Engineer: The target is a DUF1801 domain-containing protein from Bacteroidota. Its sequence: MDKFKNTNDYLKTLDESKKEIIVRIIDTIQKTVPEAALGIAYNMPAFKYRKKPMMYFAAFTSHIGVYALPSSNTEFAQKLNAYKTGKGSIQLPLNQPIPYALIVDIARFRKEEIDALLDH

The starting antibody Fv, numbered sequentially along each chain: VH: EVQLVESGGGLVQPGGSLRLSCAASGFSVSDYDIHWVRQAPGQGLEWVAYIDADFDTTSYADSVKGRFTISADTSKNTAYLQMNSLRAEDTAVYYCARFLIEILSRGITLAFDYWGQGTLVTVSS VL: DIQMTQSPSSLSASVGDRVTITCRASQSIFSLLAWYQQKPGKAPKLLIYSDDTLRSGVPSRFSGSRSGTDFTLTISSLQPEDFATYYCQQIDFSSLPFTFGQGTKVEIK

Folding the sequences together gives this model.
Amino acid sequence: MDKFKNTNDYLKTLDESKKEIIVRIIDTIQKTVPEAALGIAYNMPAFKYRKKPMMYFAAFTSHIGVYALPSSNTEFAQKLNAYKTGKGSIQLPLNQPIPYALIVDIARFRKEEIDALLDH
Amino acid sequence: EVQLVESGGGLVQPGGSLRLSCAASGFSVSDYDIHWVRQAPGQGLEWVAYIDADFDTTSYADSVKGRFTISADTSKNTAYLQMNSLRAEDTAVYYCARFLIEILSRGITLAFDYWGQGTLVTVSS
Amino acid sequence: DIQMTQSPSSLSASVGDRVTITCRASQSIFSLLAWYQQKPGKAPKLLIYSDDTLRSGVPSRFSGSRSGTDFTLTISSLQPEDFATYYCQQIDFSSLPFTFGQGTKVEIK
């Protein structure tokens, strides 16, 4: 029941290997969408873009969970076939290289979805 | 023990205003998101608004945007729903609910685990 | 934009019957579902969260399951205290609004 106030407090709870992965995910998303703001939502690291939730992610025992996936992009949906999904997330196994290129795609498509929603 | 108690409901004319209160005990409103959910007579549940645990983010259903404002006061451990420009279709029992967030080894859990008893708002000439 | 279609809207059943209630999400396999019970004049009560996890203190005759975008609440042997209205509710991680099904009223036959 730890309530994290910021991402630094969250990172302190991780072992070194998971911490390195999460820090790199943060850096990857921030570089992809510089306008997005990092914080905590649903008690895990999250980016908001134009005040809308863009991406959530957390380290679990054997995987990284990523939430708020693009829902309107059929090309992206095909890329997900390689990964386990369920209970609100896509699971990125820790026993395999983390697909940072996929994380770039998620961030880019989510930004596009939020822009389409708000620019109307 | 976790409790939420709504108050402030009553009879009001169209165009009027009311402020609802959601007094929490057994937890701090700064640790959990608080939501308002309403139920018109004989109808289903309709989500209305929420305020996040650090009082930084709010969100509203389209049906109430611009008319309702959610807020919270840590010193009183209470959330509020200010309802302005009330309409007949706002007639409902208004519940406040605590939003459970649990991080588990295999994923997260999101649900409304505790609800207040509700307070009735009637908007009628 | 996600809609929850709950069926049936009402049903009549006898004590001891097996009752099944279904919610279907209009899209998205990236959501979580909860089930609530509501008795007249009372607040909703959480029964099941995370699609299939029973809340502590809820009788084991209640169960939840998921197949794609279809979610099911089952009461294996209906009891007198189970006559109520049941709501599903989903949370879409890409959106802040929370969506309830329209409800299923379970009535005595």

What is the site like?

Analyst: It spans loops and strands, with aromatics such as Y42, F60 and Y67 and the lysines K3 and K87. Every complex here is a model, and every binding outcome is predicted rather than measured.

Engineer: The start is our reference. Light F93 packs against target Y42, Y56, Y67, A68 and G88. Would F93I be a predicted gain or loss?

Analyst: A loss. No reliable pose emerges. Isoleucine probably cannot fill this aromatic patch as a flat ring does.

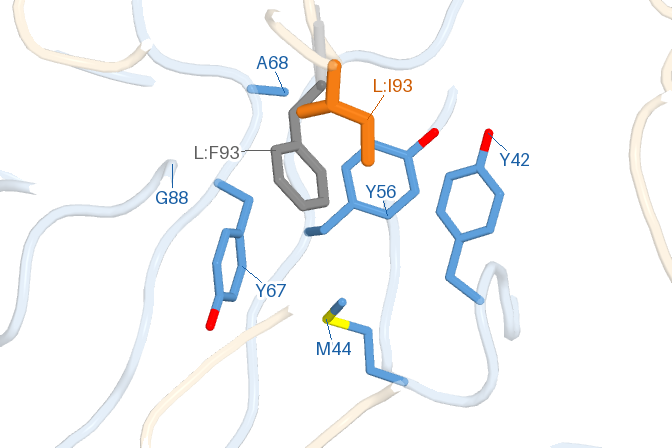
Light F93I near target Y42, Y56 and Y67, with the old side chain gray, the new orange and target residues blue. Dashes in these pictures mark polar contacts in a single prediction; the text goes by what most predictions agree on, which may be fewer bonds.

Engineer: Next come heavy Y32F, S105R and L110D with light S94M. Heavy Y32 grazes target K3, S105 bonds backbone to backbone with T61, and L110 rests on Y42. Light S94 contacts target A68 and R110. Is this variant predicted to bind more strongly?

Analyst: No, much more weakly, with no dependable pose. Putting a charge against Y42 may be costly, but no replacement is isolated.

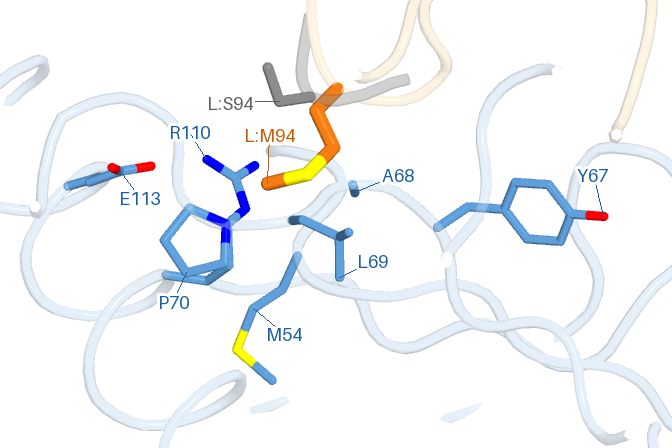
Light S94M, overlaid on the earlier pose, near target A68 and R110.

Engineer: Heavy R106 only brushes target F60 and H63. Say whether R106P raises predicted binding.

Analyst: It doesn't; binding is about flat. Proline brushes the same residues, while heavy S105 trades one hydrogen bond to T61 for another. The arginine apparently adds little.

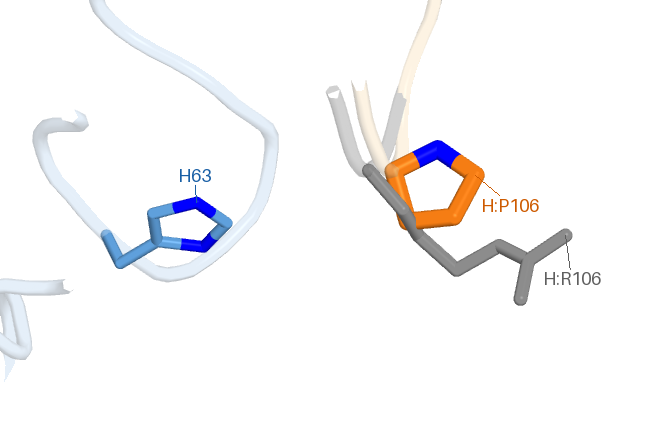
Heavy R106P beside target H63.

Engineer: Heavy S105 has that backbone bond to target T61. Is S105I a gain or a loss in the model?

Analyst: A large loss, and the pose becomes uncertain. Isoleucine, branched next to the backbone, may disturb the loop shape the bond requires.

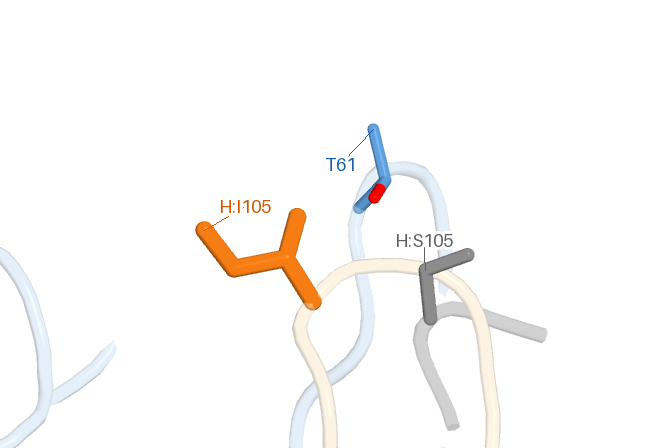
Heavy S105I beside target T61.

Engineer: Light D52 forms a salt bridge with target K87. Is D52N expected to bind more strongly?

Analyst: No, far more weakly, without a credible pose. Asparagine is similar in size but neutral, so the charge pairing likely matters.

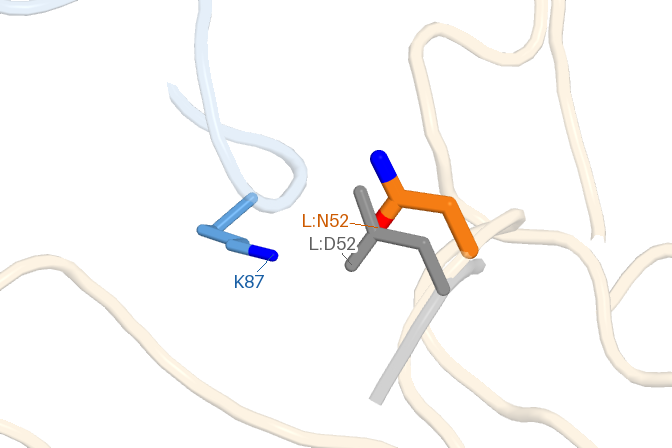
Light D52N beside target K87.

Engineer: Now take heavy Y32N and G107E with light L32T and S94L. Heavy Y32 skims target K3, and G107 skims F60 and Y67. Light L32 leans on target K87, and S94 contacts A68 and R110. Say whether this raises computed binding.

Analyst: It doesn't; it lowers it sharply. With no trustworthy pose and four replacements at once, the cause stays open.

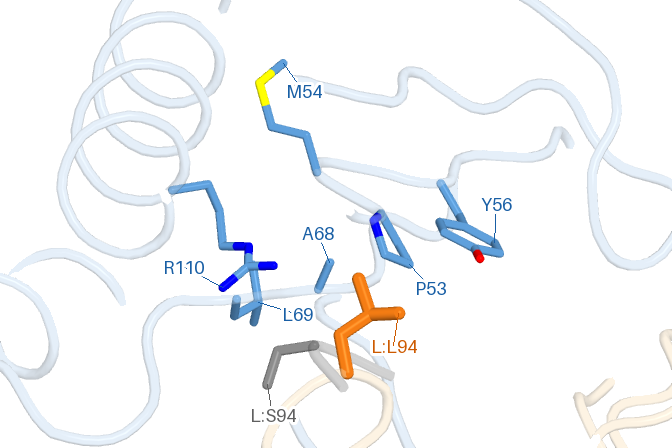
Light S94L near target P53, A68 and R110.

Engineer: Back to heavy R106, at the edge of target F60 and H63. Would R106D be a predicted gain or loss?

Analyst: A gain, and it becomes the reference. The aspartate makes a backbone-mediated hydrogen bond with H63. Heavy I108 adds packing on Y42 and a bond to Y67, though light S94 loses its bond to R110. Since proline changed little, aspartate seems to offer something beyond removing arginine, perhaps a better-seated loop.

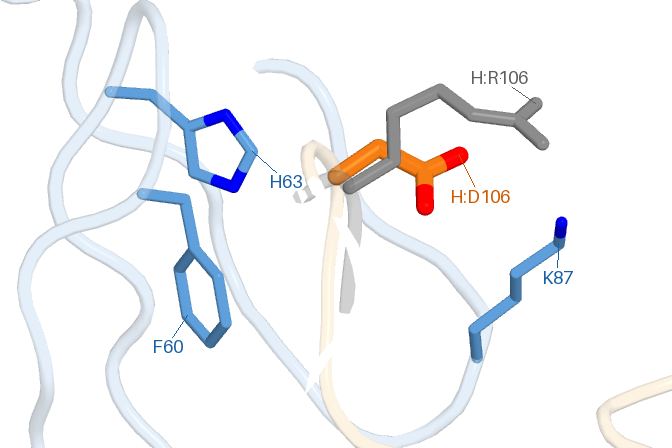
Heavy R106D near target F60, H63 and K87.

Engineer: Heavy S105 holds target T61 through backbone bonds. Is S105H predicted to bind more strongly?

Analyst: No, it appears comparable, so the reference stands. Histidine keeps those bonds and adds another to T61, but heavy D106 and I108 lose theirs to H63 and Y67, perhaps cancelling the benefit. Size alone seems not to explain the isoleucine result.

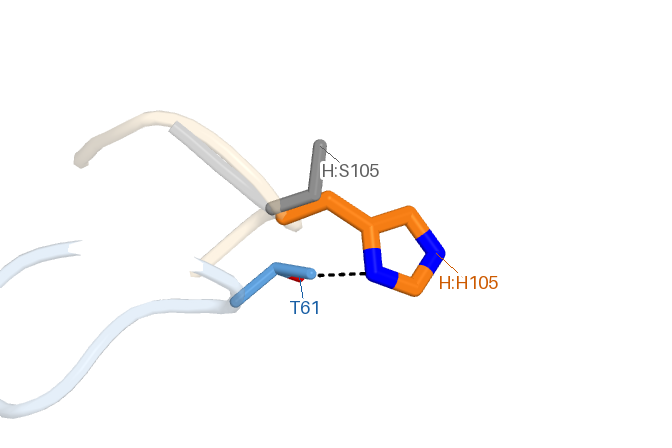
Heavy S105H beside target T61.

Engineer: Light S31 has slight contact with target K87 and G88. Say whether S31D raises modelled binding.

Analyst: It doesn't; it lowers it greatly, leaving no convincing pose. The contacts don't explain why, though another acid might repel light D51 and D52.

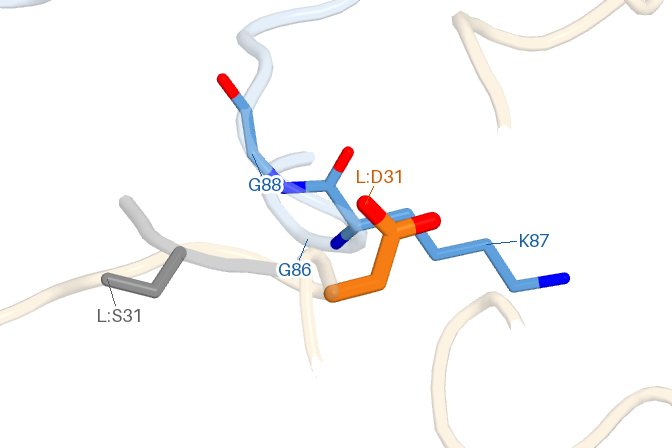
Light S31D, overlaid on the earlier pose, near target K87 and G88.

Engineer: This round combines heavy A53M and S105W with light F30M and D51R. Heavy A53 meets target K3, and S105 bonds to T61. Light F30 lies against target L69 and L80, and D51 bonds to K87's backbone. A predicted gain or loss?

Analyst: A large loss, with no settled pose. Arginine near K87 could be repelled, but any of the four might be responsible.

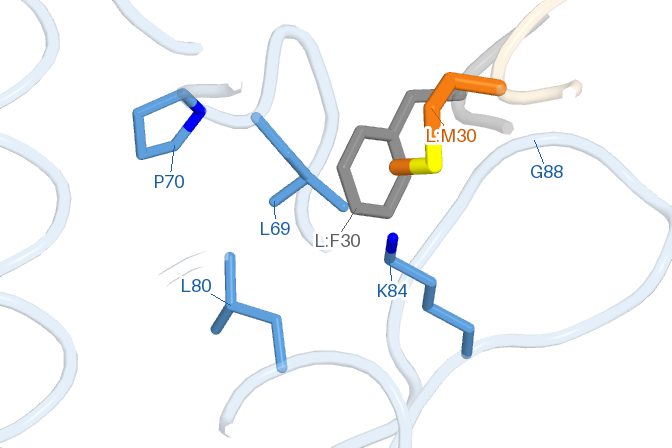
Light F30M near target L69, P70 and L80.

Engineer: In this reference, light F93 touches target Y42, M44, Y56, Y67, A68 and G88, and has a backbone bond with Y56. Is F93A expected to bind more strongly?

Analyst: No, more weakly. Alanine keeps only the packing on Y42 and Y56. Together with the isoleucine result, this suggests the patch needs a broad ring.

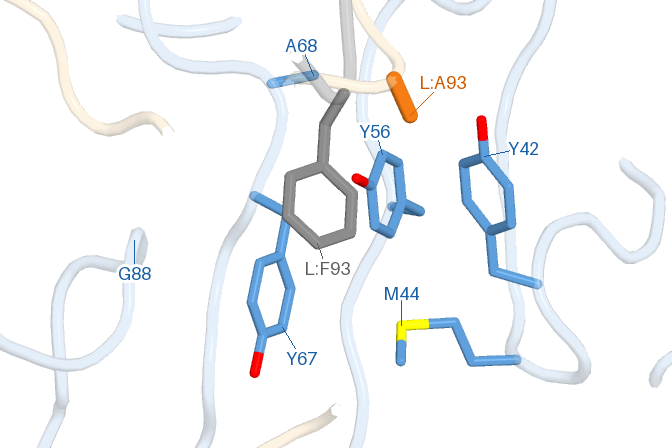
Light F93A near target Y42, Y56 and Y67.

Engineer: Consider heavy L110V with light L32T, S94Q and F98W. Heavy L110 packs against target Y42. Light L32 meets target K87, S94 grazes P53, A68 and R110, and F98 grazes Y42. Say whether they raise predicted binding.

Analyst: They don't; they lower it. Light T32 still meets K87, and Q94 packs against A68 and R110 and bonds to L69's backbone. Heavy V110 and light W98 make no lasting contact. Uncovering Y42 may outweigh the additions, though the effects cannot be separated.

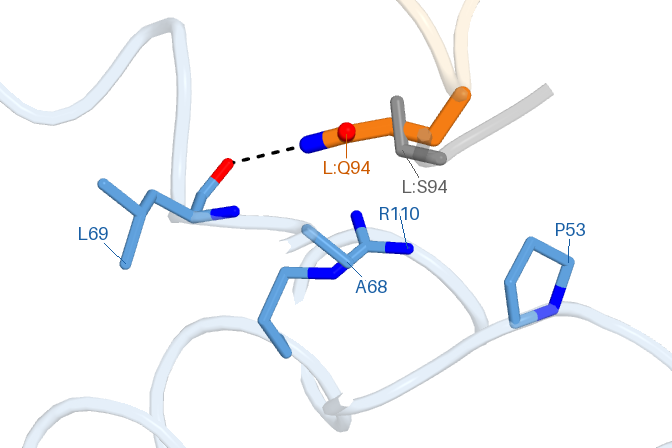
Light S94Q near target A68, L69 and R110.

Engineer: Heavy D54 has no consistent target contact. Would D54K be a computed gain or loss?

Analyst: A gain, making it the new reference. The lysine packs against target K3, heavy D33 forms a salt bridge with K3, and heavy F55 settles on K3 and F4. Heavy D106 loses its H63 bond. Despite the like charges, lysine's long hydrocarbon stem may help seat the target's N-terminal segment.

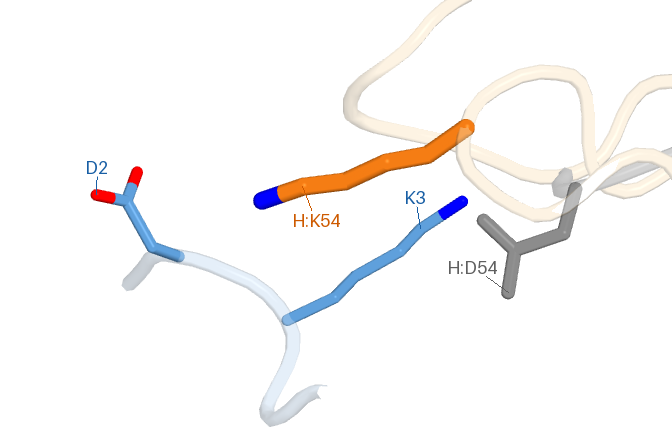
Heavy D54K near target D2 and K3.

Engineer: Next are heavy I101V, G107E and I108L with light D92P. Heavy I101 touches target Y42, G107 brushes F60 and Y67, and I108 covers Y42, M44 and Y67. Light D92 makes no stable contact. Is this variant predicted to bind more strongly?

Analyst: Yes, and all four enter the reference. Heavy V101 stays on Y42, E107 grazes F60 and K87, and L108 covers M44, F60 and Y67. Light P92 gains a backbone hydrogen bond with Y42. Better packing or a stiffer light loop could contribute, but no single replacement can take the credit.

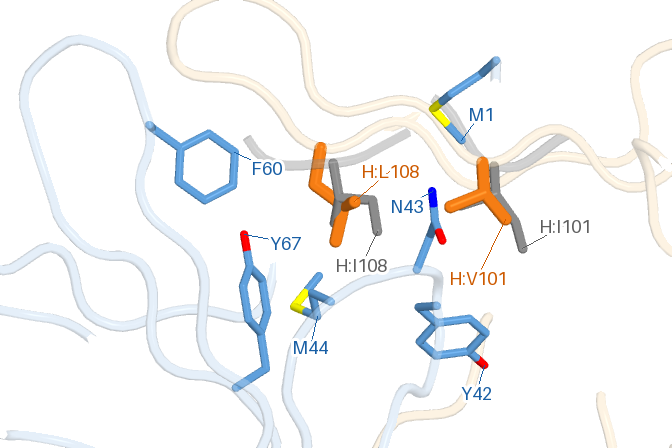
Heavy I108L and I101V near target Y42, M44, F60 and Y67.

Engineer: Light S94 sits loosely by target P53, A68 and R110. Say whether S94P raises expected binding.

Analyst: It doesn't; it lowers it severely. Proline lands on A41 and Y42 instead, and backbone bonds from light F93 to Y56 and heavy S30 to K3 disappear. Its constrained backbone probably reshapes the loop and shifts the binder.

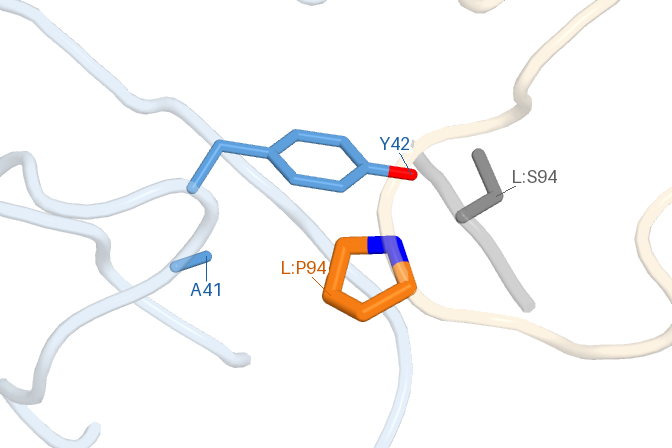
Light S94P near target A41 and Y42, with the old binder overlaid on the new pose.

Engineer: Light D51 now just skims target K87. Is D51Y a gain or a loss in the model?

Analyst: A loss. Tyrosine does pack against K87, but that likely fails to make up for removing a negative charge near the lysine.

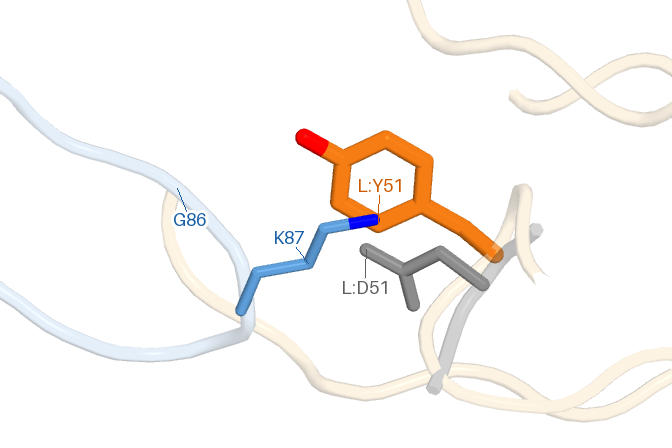
Light D51Y near target G86 and K87.

Engineer: Heavy K54 lies along target K3. Is K54N predicted to bind more strongly?

Analyst: No, more weakly. Asparagine touches K5 instead. Heavy V101 picks up N43, but heavy S30 loses its K3 bond and F55 leaves K3 and F4. Like the original aspartate, asparagine may be too short to support this arrangement.

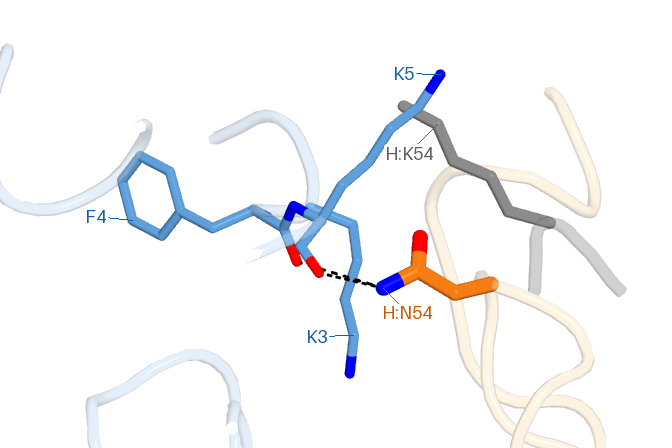
Heavy K54N near target K3, F4 and K5.

Engineer: Which design comes out best overall?

Analyst: The one carrying heavy D54K, I101V, R106D, G107E and I108L with light D92P. Its modelled interface is confident, and it is predicted to bind far better than the start. Its sequence: VH: EVQLVESGGGLVQPGGSLRLSCAASGFSVSDYDIHWVRQAPGQGLEWVAYIDAKFDTTSYADSVKGRFTISADTSKNTAYLQMNSLRAEDTAVYYCARFLVEILSDELTLAFDYWGQGTLVTVSS VL: DIQMTQSPSSLSASVGDRVTITCRASQSIFSLLAWYQQKPGKAPKLLIYSDDTLRSGVPSRFSGSRSGTDFTLTISSLQPEDFATYYCQQIPFSSLPFTFGQGTKVEIK

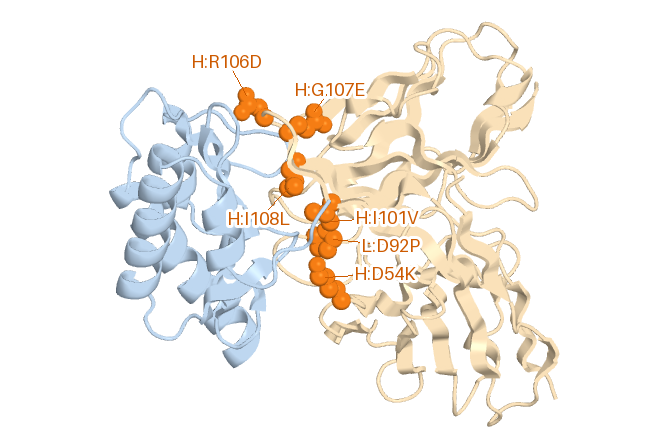
The final complex, with the target pale blue, the binder pale orange and side chains that differ from the start as orange spheres.

Engineer: What does this target want from a binder?

Analyst: The predictions favor an aromatic ring at light 93 against target Y42, Y56 and Y67, with hydrophobic residues at heavy 99, 101, 103, 108 and 110 covering Y42, M44 and F60. Light F30 adds packing on target L69 and L80.

Around that core, they favor acids at light 51 and 52 near target K87. Target K3 pairs with heavy D33 and D52, with a long lysine at heavy 54 and F55 alongside. Serine or histidine at heavy 105 preserves the backbone bond to target T61, and aspartate at heavy 106 bonds to target T61, S62 and H63 in the final model.

They disfavor shrinking light F93, removing either acid near target K87, and placing aspartate at light 31, isoleucine at heavy 105, proline at light 94 or a short polar residue at heavy 54.